Side-chain swaps in a minibinder against a Bacillaceae ester cyclase

The target, an ester cyclase or one domain of it: MILLIGLERFSLMTFGALKIIGLEDKVAVRYTGHMTYKGGWEDIPSSDQRVKETGIMIIRFESGLIKEMWCEMSDLDVMNQLKK

The starting binder, 93 residues long: NPPLEIEIDPDVEPTKEGLEELRKAIIEALKKLPDGASIKEFVNYVKVALYAIVVNFGPKGFSPKQKESLIKLVDELFEEIEEEVEEWLEEKN

This is the structural model for those sequences.
Amino acid sequence: MILLIGLERFSLMTFGALKIIGLEDKVAVRYTGHMTYKGGWEDIPSSDQRVKETGIMIIRFESGLIKEMWCEMSDLDVMNQLKK
Amino acid sequence: NPPLEIEIDPDVEPTKEGLEELRKAIIEALKKLPDGASIKEFVNYVKVALYAIVVNFGPKGFSPKQKESLIKLVDELFEEIEEEVEEWLEEKN
């Protein structure tokens, strides 16, 4: 069983915390995700660093399918974690 | 609707055991909903949230094949959750 699919830049994602608010055809979610950096971003070398990403998403769905999505993620914080 | 909060130990390995811990955490959170809440509606909200995280995770996203595999994992997880919820709701009646 594989929980994560490897990417050029990140793999081995696990969830930390989720906060979910649903109403009718919309879901808002705040999440924390943990992942391993595999290289290829901003010329930062990989040493399999574990990093934390946080995000907020608003989703409109119809019949269980995502129709619109608005996302904000902590990309700058992830970069700062990697440059340490 | 009330917020649904799901807490998972971030040190849990991304393994079969880790997926089981996620399932248990989701069930625990659903059991904390107030009596008037539609449990099945909230199951769907969590499912949609996990799909969205999978689809959007990582800068420039996963490949279509990777997304398909991750979505199948979410589908399998929720098959188990939906069965468990059905059993739980039958016991309450």
């Amino acid at each position: 069983m594989i929980l994560l699919i490897g990417l050029e830049r990140f793999s081995l994602m696990t969830f930390g915390a989720l906060k979910i608010i649903g109403l009718e055809d919309k879901v808002a979610v705040r999440y924390t995700g943990h992942m391993t950096y595999k290289g290829g971003w901003e010329d930062i070398p990989s040493s399999d660093q574990r990093v934390k990403e946080t995000g907020i998403m608003i989703i409109r769905f119809e019949s269980g399918l995502i129709k619109e999505m608005w996302c904000e993620m902590s990309d700058l914080d992830v970069m700062n974690q990697l440059k340490k | 609707n009330p917020p649904l909060e799901i807490e998972i130990d971030p040190d849990v390995e991304p393994t079969k055991e880790g997926l089981e811990e996620l399932r248990k955490a989701i069930i625990e959170a659903l059991k904390k909903l107030p009596d008037g809440a539609s449990i099945k509606e909230f199951v769907n909200y969590v499912k949609v949230a996990l799909y969205a995280i999978v689809v959007n995770f990582g800068p420039k996203g996963f490949s279509p094949k990777q997304k398909e595999s991750l979505i199948k994992l979410v589908d399998e997880l929720f098959e188990e959750i939906e069965e468990e919820v059905e059993e739980w709701l039958e016991e309450k009646n």

The site is a largely hydrophobic stretch of the target's strands and adjoining loops. The binder's first strand runs along the target's backbone from Gly16 to Gly22, while its second helix lies across target residues including Phe15, Ile20, Val27, Met57 and Phe61. Nothing here is measured: every structure and every effect on binding is a computed prediction.

Each variant is compared with the parent sequence, the best design so far. Swaps always name binder residues.

Variant 1. Pro10, in a binder loop, rests against target His34, while Glu13 has no steady contact. Can Pro10Val+Glu13Pro out-bind the parent sequence? Prediction: yes, by a wide margin. Val10 forms a backbone hydrogen bond with target Ala17, and Pro13 grazes target Met13 and Thr14. The strand also changes register, pairing Leu4 with target Gly22 and Ile6 with target Ile20. Valine supplies the backbone NH that proline lacks, which may favor this pairing, though neither swap is tested alone. Both are carried forward.

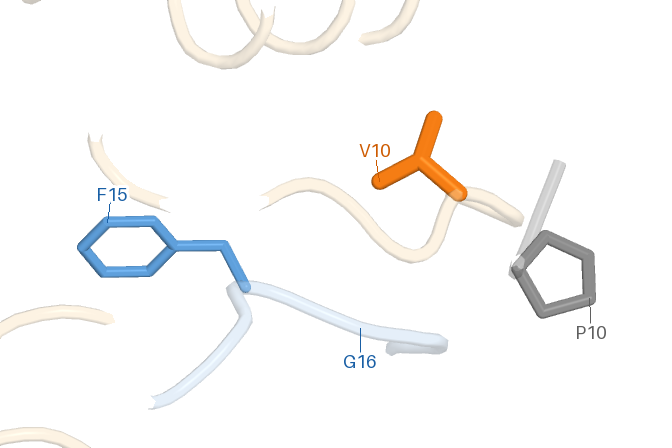
Pro10Val near target Phe15 and Gly16, the old binder overlaid on the new pose, with the old side chain gray, the new one orange and target residues blue. These views use one predicted model apiece and draw its polar contacts as dashes; a bond that most other predictions lack is treated as absent in the text.

Variant 2. Strand residue Leu4 pairs with target Gly22, and loop residue Phe62 touches target Phe10, Ser11, Met13 and Met35. Does Leu4Lys+Phe62Leu reduce affinity? Prediction: no, it stays about the same. Lys4 keeps the backbone bond, while Leu62 retains only target Met13. The aromatic ring's wider reach seems dispensable. The parent sequence stays.

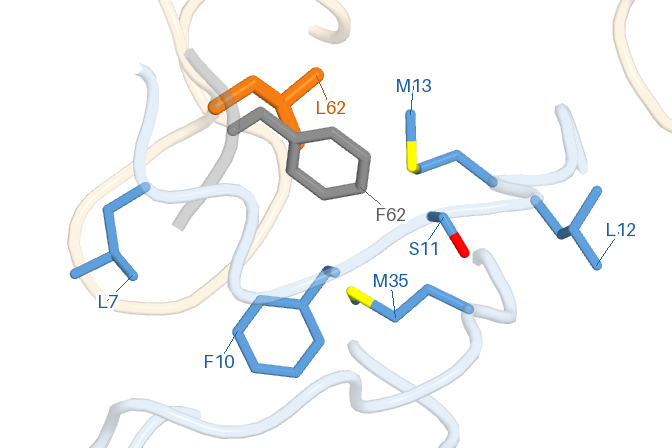
Phe62Leu beside target Phe10, Ser11, Met13 and Met35.

Variant 3. Pro59, in the second helix, lies against target Phe10, Trp41 and Asp75, its backbone bonded to target Arg9. Phe62 sits as before. Is Pro59Lys+Phe62Leu beneficial, detrimental or neutral? Prediction: beneficial. Lys59 only brushes target Cys71 and Leu62 touches target Met13, so their own contacts do not explain the gain. Since Leu62 also appears in the preceding tie, replacing proline is the likelier cause, perhaps by letting the helix end resettle. Both swaps join the parent sequence.

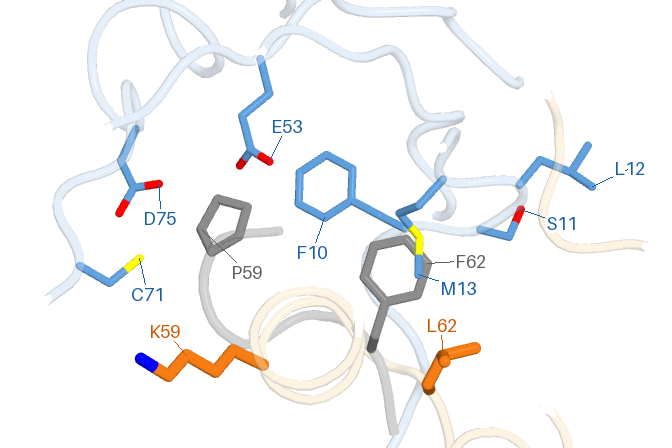
Pro59Lys and Phe62Leu with target Phe10, Met13, Cys71 and Asp75.

Variant 4. Ile8 and Val10 make backbone bonds with target Leu18 and Ala17, respectively. How does Ile8Met+Val10Phe compare with the parent sequence? Prediction: it probably underperforms badly. Both bonds disappear, and the new residues only skim the target. Isoleucine and valine branch at the beta carbon and favor extended backbones, so their loss may loosen the strand pairing.

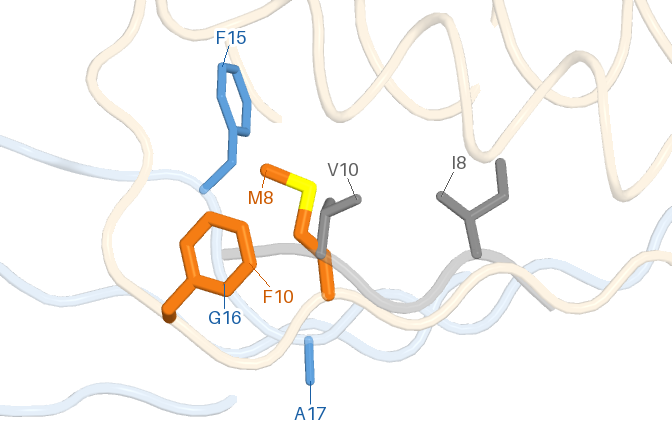
Ile8Met and Val10Phe by target Phe15, Gly16 and Ala17, with the old binder overlaid on the new pose.

Variant 5. Val10 pairs with target Ala17, and Leu22, in the first helix, leans on target Phe15. Would Val10Leu+Leu22Thr be a gain or a loss for binding? Prediction: a loss. Leu10 preserves the backbone bond, but Thr22 hardly reaches the target's ring, and binder Leu70 loses it too. A shorter, more polar side chain plausibly weakens the hydrophobic pocket around target Phe15.

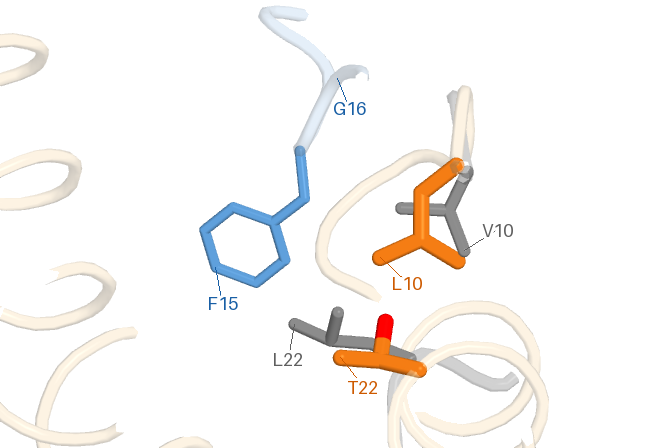
Val10Leu and Leu22Thr near target Phe15 and Gly16.

Variant 6. Ile6 meets target Ile20 through both backbone and side chain, and loop residue Asp11 hydrogen-bonds to target Thr14 and His34. Can Ile6Leu+Asp11Gly out-bind the parent sequence? Prediction: no, it falls short. Leu6 keeps the backbone bond without the packing, Gly11 makes neither hydrogen bond, and Leu4 unpairs from target Gly22. Either swap could be responsible.

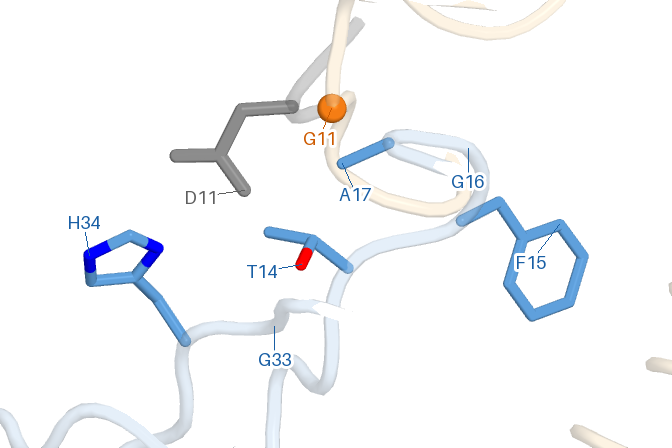
Asp11Gly beside target Thr14, Phe15 and His34.

Variant 7. Strand residue Glu7 lies along target Lys19, while Asp11 bridges target Thr14 and His34. Does Glu7Gly+Asp11Ser reduce affinity? Prediction: yes, it does. Ser11 bonds only to target Thr14, and Gly7 gives up target Lys19, although binder Glu5 now forms a salt bridge there. Serine may be too short to span both partners, and glycine may make the strand too flexible.

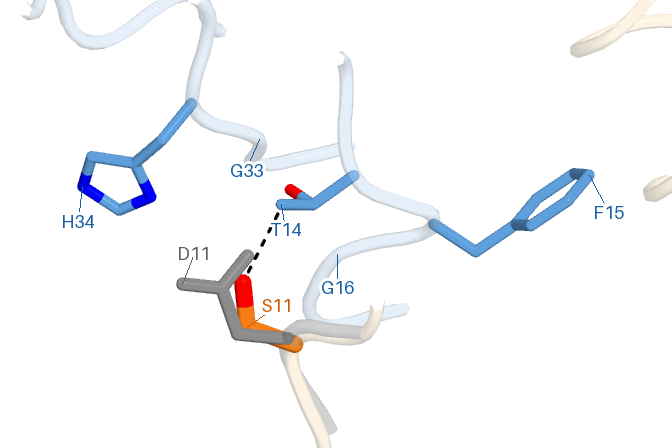
Asp11Ser beside target Thr14 and His34.

Variant 8. Val10 pairs with target Ala17, and Val48, in the second helix, nestles among target Val27, Ile59, Phe61 and Gly64. Which label fits Val10Ile+Val48Ala: beneficial, detrimental or neutral? Prediction: detrimental. Ile10 holds the backbone bond, but Ala48 reaches only target Phe61. An underfilled hydrophobic hollow is the likely cost.

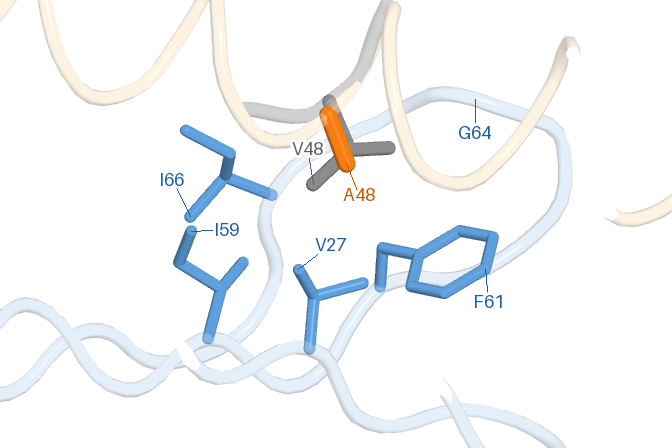
Val48Ala among target Val27, Ile59, Phe61 and Gly64.

Variant 9. Ile6 pairs with and packs against target Ile20, whereas Tyr51, in the second helix, just grazes target Gly64 and Ile66. How does Ile6His+Tyr51Phe measure up to the parent sequence? Prediction: it probably does far worse. His6 retains only the backbone bond, and Phe51 remains peripheral. As with leucine, the packing on target Ile20 is lost, and a polar ring may suit that greasy neighbor even less.

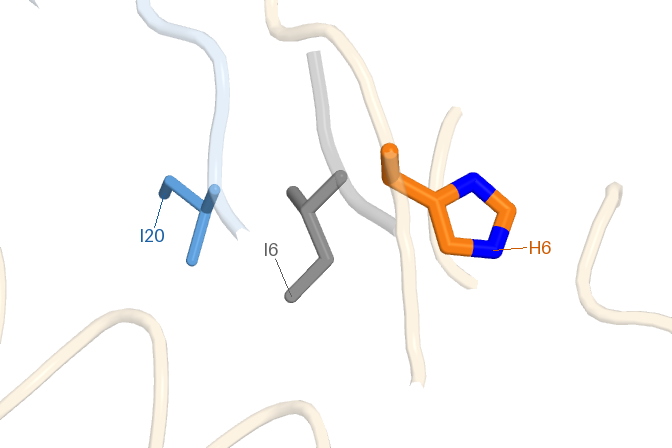
Ile6His next to target Ile20.

Variant 10. Leu4 pairs with target Gly22, and Asp11 bonds to target Thr14 and His34. Would binding gain or lose from Leu4Phe+Asp11Tyr? Prediction: a large loss. Phe4 drops its backbone bond, and Tyr11 rests on target Thr14 without either hydrogen bond. Bulky rings may disturb both ends of the paired segment.

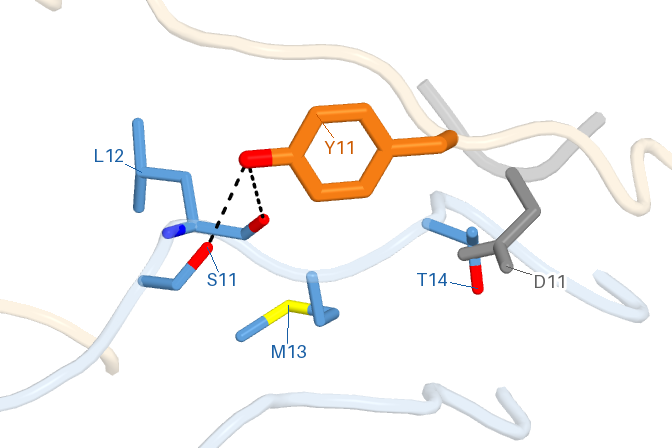
Asp11Tyr near target Met13 and Thr14, with the old binder overlaid on the new pose.

Variant 11. Leu19, in the first helix, touches target Phe15, and Phe57, in the second, covers target Met13, Thr14 and Phe15. Can Leu19Ile+Phe57Val out-bind the parent sequence? Prediction: no, it comes out weaker. Ile19 still meets the ring, but Val57 keeps only target Met13, and binder Pro14 and Ile53 lose target Phe15. Valine is probably too small to cover this patch.

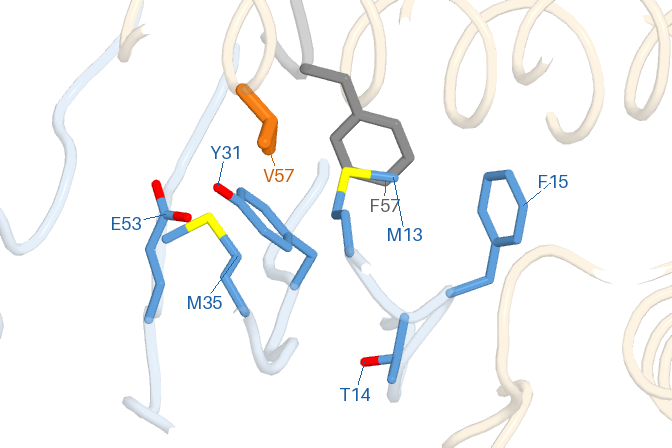
Phe57Val beside target Met13, Thr14 and Phe15.

Variant 12. Tyr45, in the second helix, contacts target Gly22, Leu23, Val27 and Phe61 and hydrogen-bonds to the backbone of target Glu24. Phe57 spans target Met13 to Phe15. Does Tyr45Glu+Phe57Val reduce affinity? Prediction: yes, sharply. Glu45 retains target Gly22 and Val27 but not the hydrogen bond, and Val57 again holds only target Met13. The steeper fall than in variant 11 suggests an added cost from placing a charge on this hydrophobic surface.

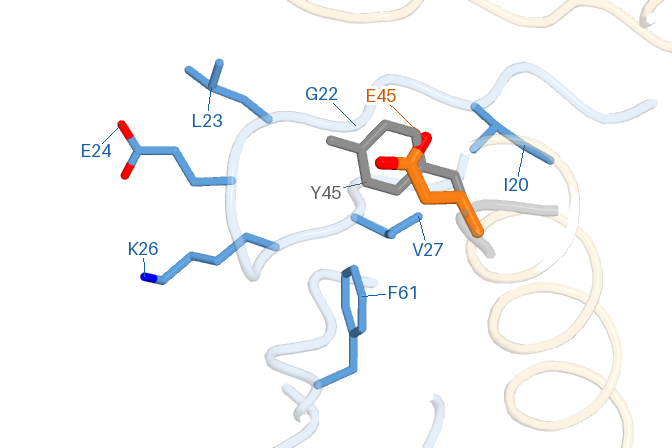
Tyr45Glu among target Gly22, Leu23, Glu24, Val27 and Phe61.

Variant 13. In the third helix, Gln66 brushes target Glu8 and Leu70 presses on target Phe15. Is Gln66His+Leu70Gly beneficial, detrimental or neutral? Prediction: detrimental. His66 stays marginal, Gly70 has no steady contact, and binder Leu19 also loses target Phe15. Glycine likely opens a cavity beside the ring and may destabilize the helix.

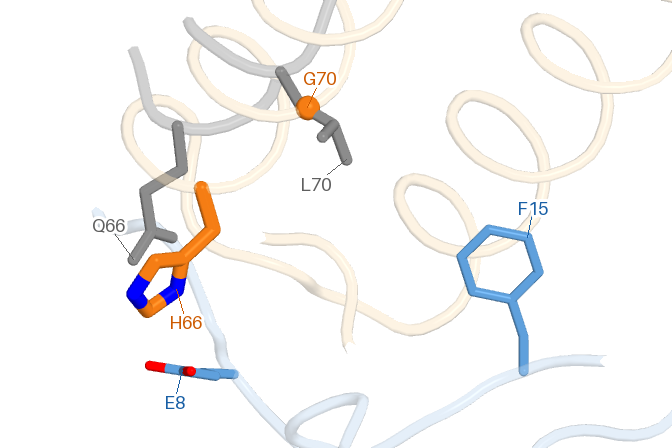
Gln66His and Leu70Gly with target Glu8 and Phe15.

Variant 14. Late in the second helix, Val55 sits against target Met69 and Lys59 grazes target Cys71. How does Val55Tyr+Lys59Ile fare against the parent sequence? Prediction: it probably underperforms. Tyr55 contacts target Ile66 instead, Ile59 finds no steady partner, and binder Ala52 also loses target Met69. The larger ring may keep the helix from seating closely.

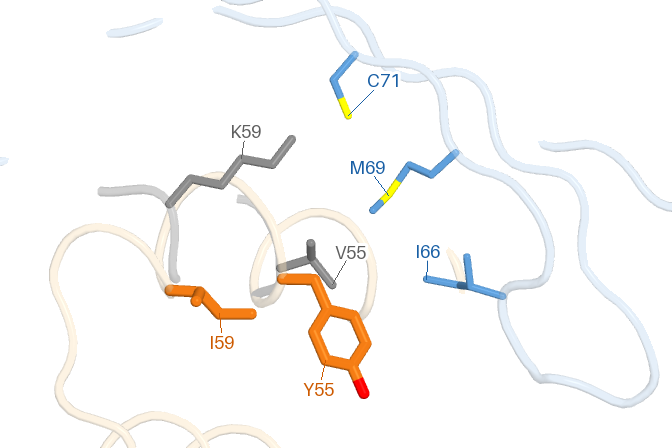
Val55Tyr and Lys59Ile near target Ile66, Met69 and Cys71.

Variant 15. Pro3, just before the strand, touches target Leu23, and Asp11 links target Thr14 and His34. Is Pro3Leu+Asp11Thr a gain or a loss for binding? Prediction: a loss. Leu3 shifts to target Ile21, Leu4 unpairs from target Gly22, and Thr11 makes neither hydrogen bond. Every replacement of Asp11 loses target His34, which suggests a role for the carboxylate, though each comes with a second swap.

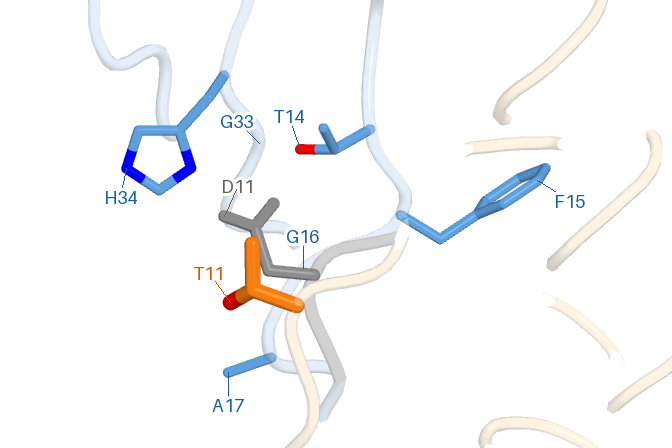
Asp11Thr beside target Thr14 and His34.

Variant 16. Tyr45 combines hydrophobic packing with its bond to target Glu24, and Leu62 touches target Met13. Can Tyr45Trp+Leu62Ile out-bind the parent sequence? Prediction: no, it falls short. Ile62 keeps its contact. Trp45 still meets target Gly22, Val27 and Phe61 but loses Leu23 and the Glu24 bond. Aromatic bulk apparently cannot replace tyrosine's shape and hydroxyl.

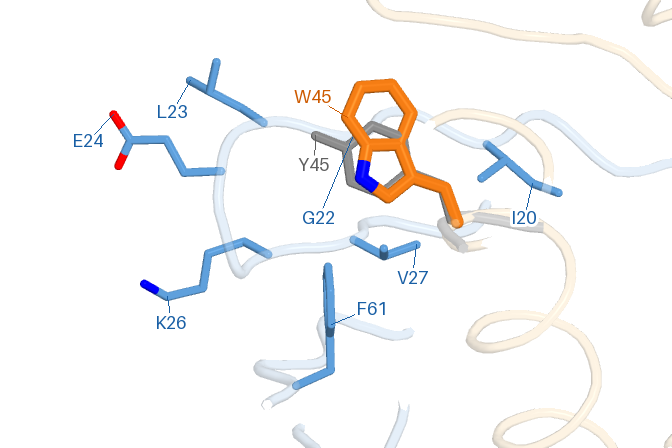
Tyr45Trp among target Gly22, Leu23, Glu24, Val27 and Phe61.

Variant 17. Leu62 rests on target Met13 and Leu70 on target Phe15. Does Leu62Ile+Leu70Ile reduce affinity? Prediction: no, it is essentially unchanged. Both isoleucines keep those contacts, so similar hydrophobic bulk seems sufficient. This also points to Trp45 as the likely liability in variant 16. The parent sequence stays.

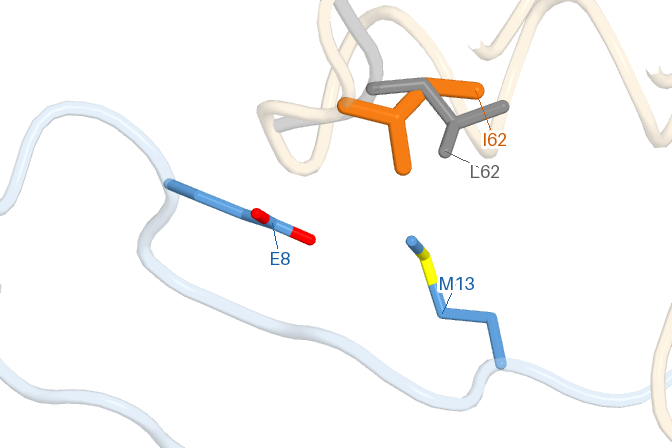
Leu62Ile near target Glu8 and Met13.

Variant 18. Tyr51 skims target Gly64 and Ile66. Lys60, at the end of the second helix, pairs with the backbone of target Phe10, lies against target Phe10, Met13 and Met35, and forms salt bridges with target Glu53 and Asp75. Is Tyr51Trp+Lys60Pro beneficial, detrimental or neutral? Prediction: strongly detrimental. Trp51 stays peripheral, while Pro60 trades that whole network for a backbone bond to target Arg9. Proline lacks lysine's charge, reach and backbone NH, which probably accounts for much of the drop.

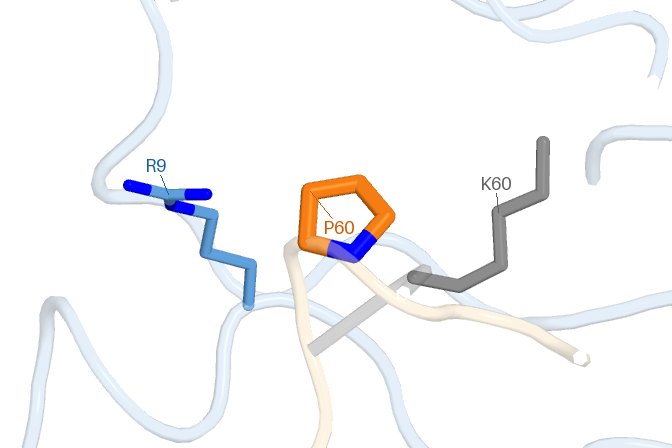
Lys60Pro near target Arg9, with the old binder overlaid on the new pose.

Variant 19. Terminal Asn1 brushes target Leu23, and Phe57 covers target Met13, Thr14 and Phe15. How does Asn1Arg+Phe57Leu compare with the parent sequence? Prediction: it probably does much worse. Arg1 remains marginal, Leu57 keeps only target Met13, and binder Asn56 loses its hydrogen bond to target Glu53. Like valine, leucine seems unable to stand in for the broad, flat ring.

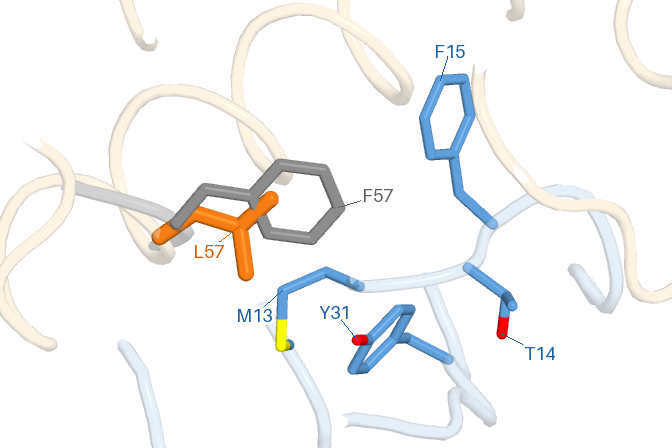
Phe57Leu beside target Met13, Thr14, Phe15 and Tyr31.

The best design is variant 3, which carries Pro10Val+Glu13Pro+Pro59Lys+Phe62Leu. It is predicted to bind far better than the start, and its modelled interface is confident.

Its sequence: NPPLEIEIDVDVPPTKEGLEELRKAIIEALKKLPDGASIKEFVNYVKVALYAIVVNFGKKGLSPKQKESLIKLVDELFEEIEEEVEEWLEEKN

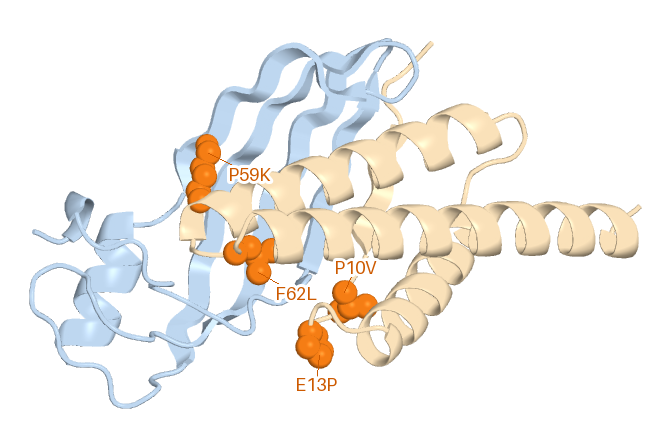
The final complex, target pale blue and binder pale orange, with side chains that differ from the start shown as orange spheres.

What does this target want from a binder? Because swaps come in pairs, preferences at single positions are inferences. The predictions favor a strand paired along the target from Phe15 to Gly22, with the beta-branched binder residues Ile6, Ile8 and Val10, followed by Asp11 to bond with target Thr14 and His34. They favor enclosing target Phe15 in hydrophobic side chains, including binder Leu19, Leu22, Ile53, Leu70 and the aromatic Phe57.

Along the second helix, they favor Tyr45 for its ring and its bond to target Glu24, Val48 to fill the hollow by target Phe61, a compact Val55 against target Met69, and Lys60 to reach target Glu53 and Asp75. Binder positions 62 and 70 appear to accept either leucine or isoleucine.

The predictions disfavor proline at binder positions 10, 59 and 60, glycine at 7, 11 and 70, and large rings at 4, 10, 11 and 55. They also argue against shrinking the side chains at 22, 48 and 57, or putting polar or charged groups in place of the packing at 6 and 45.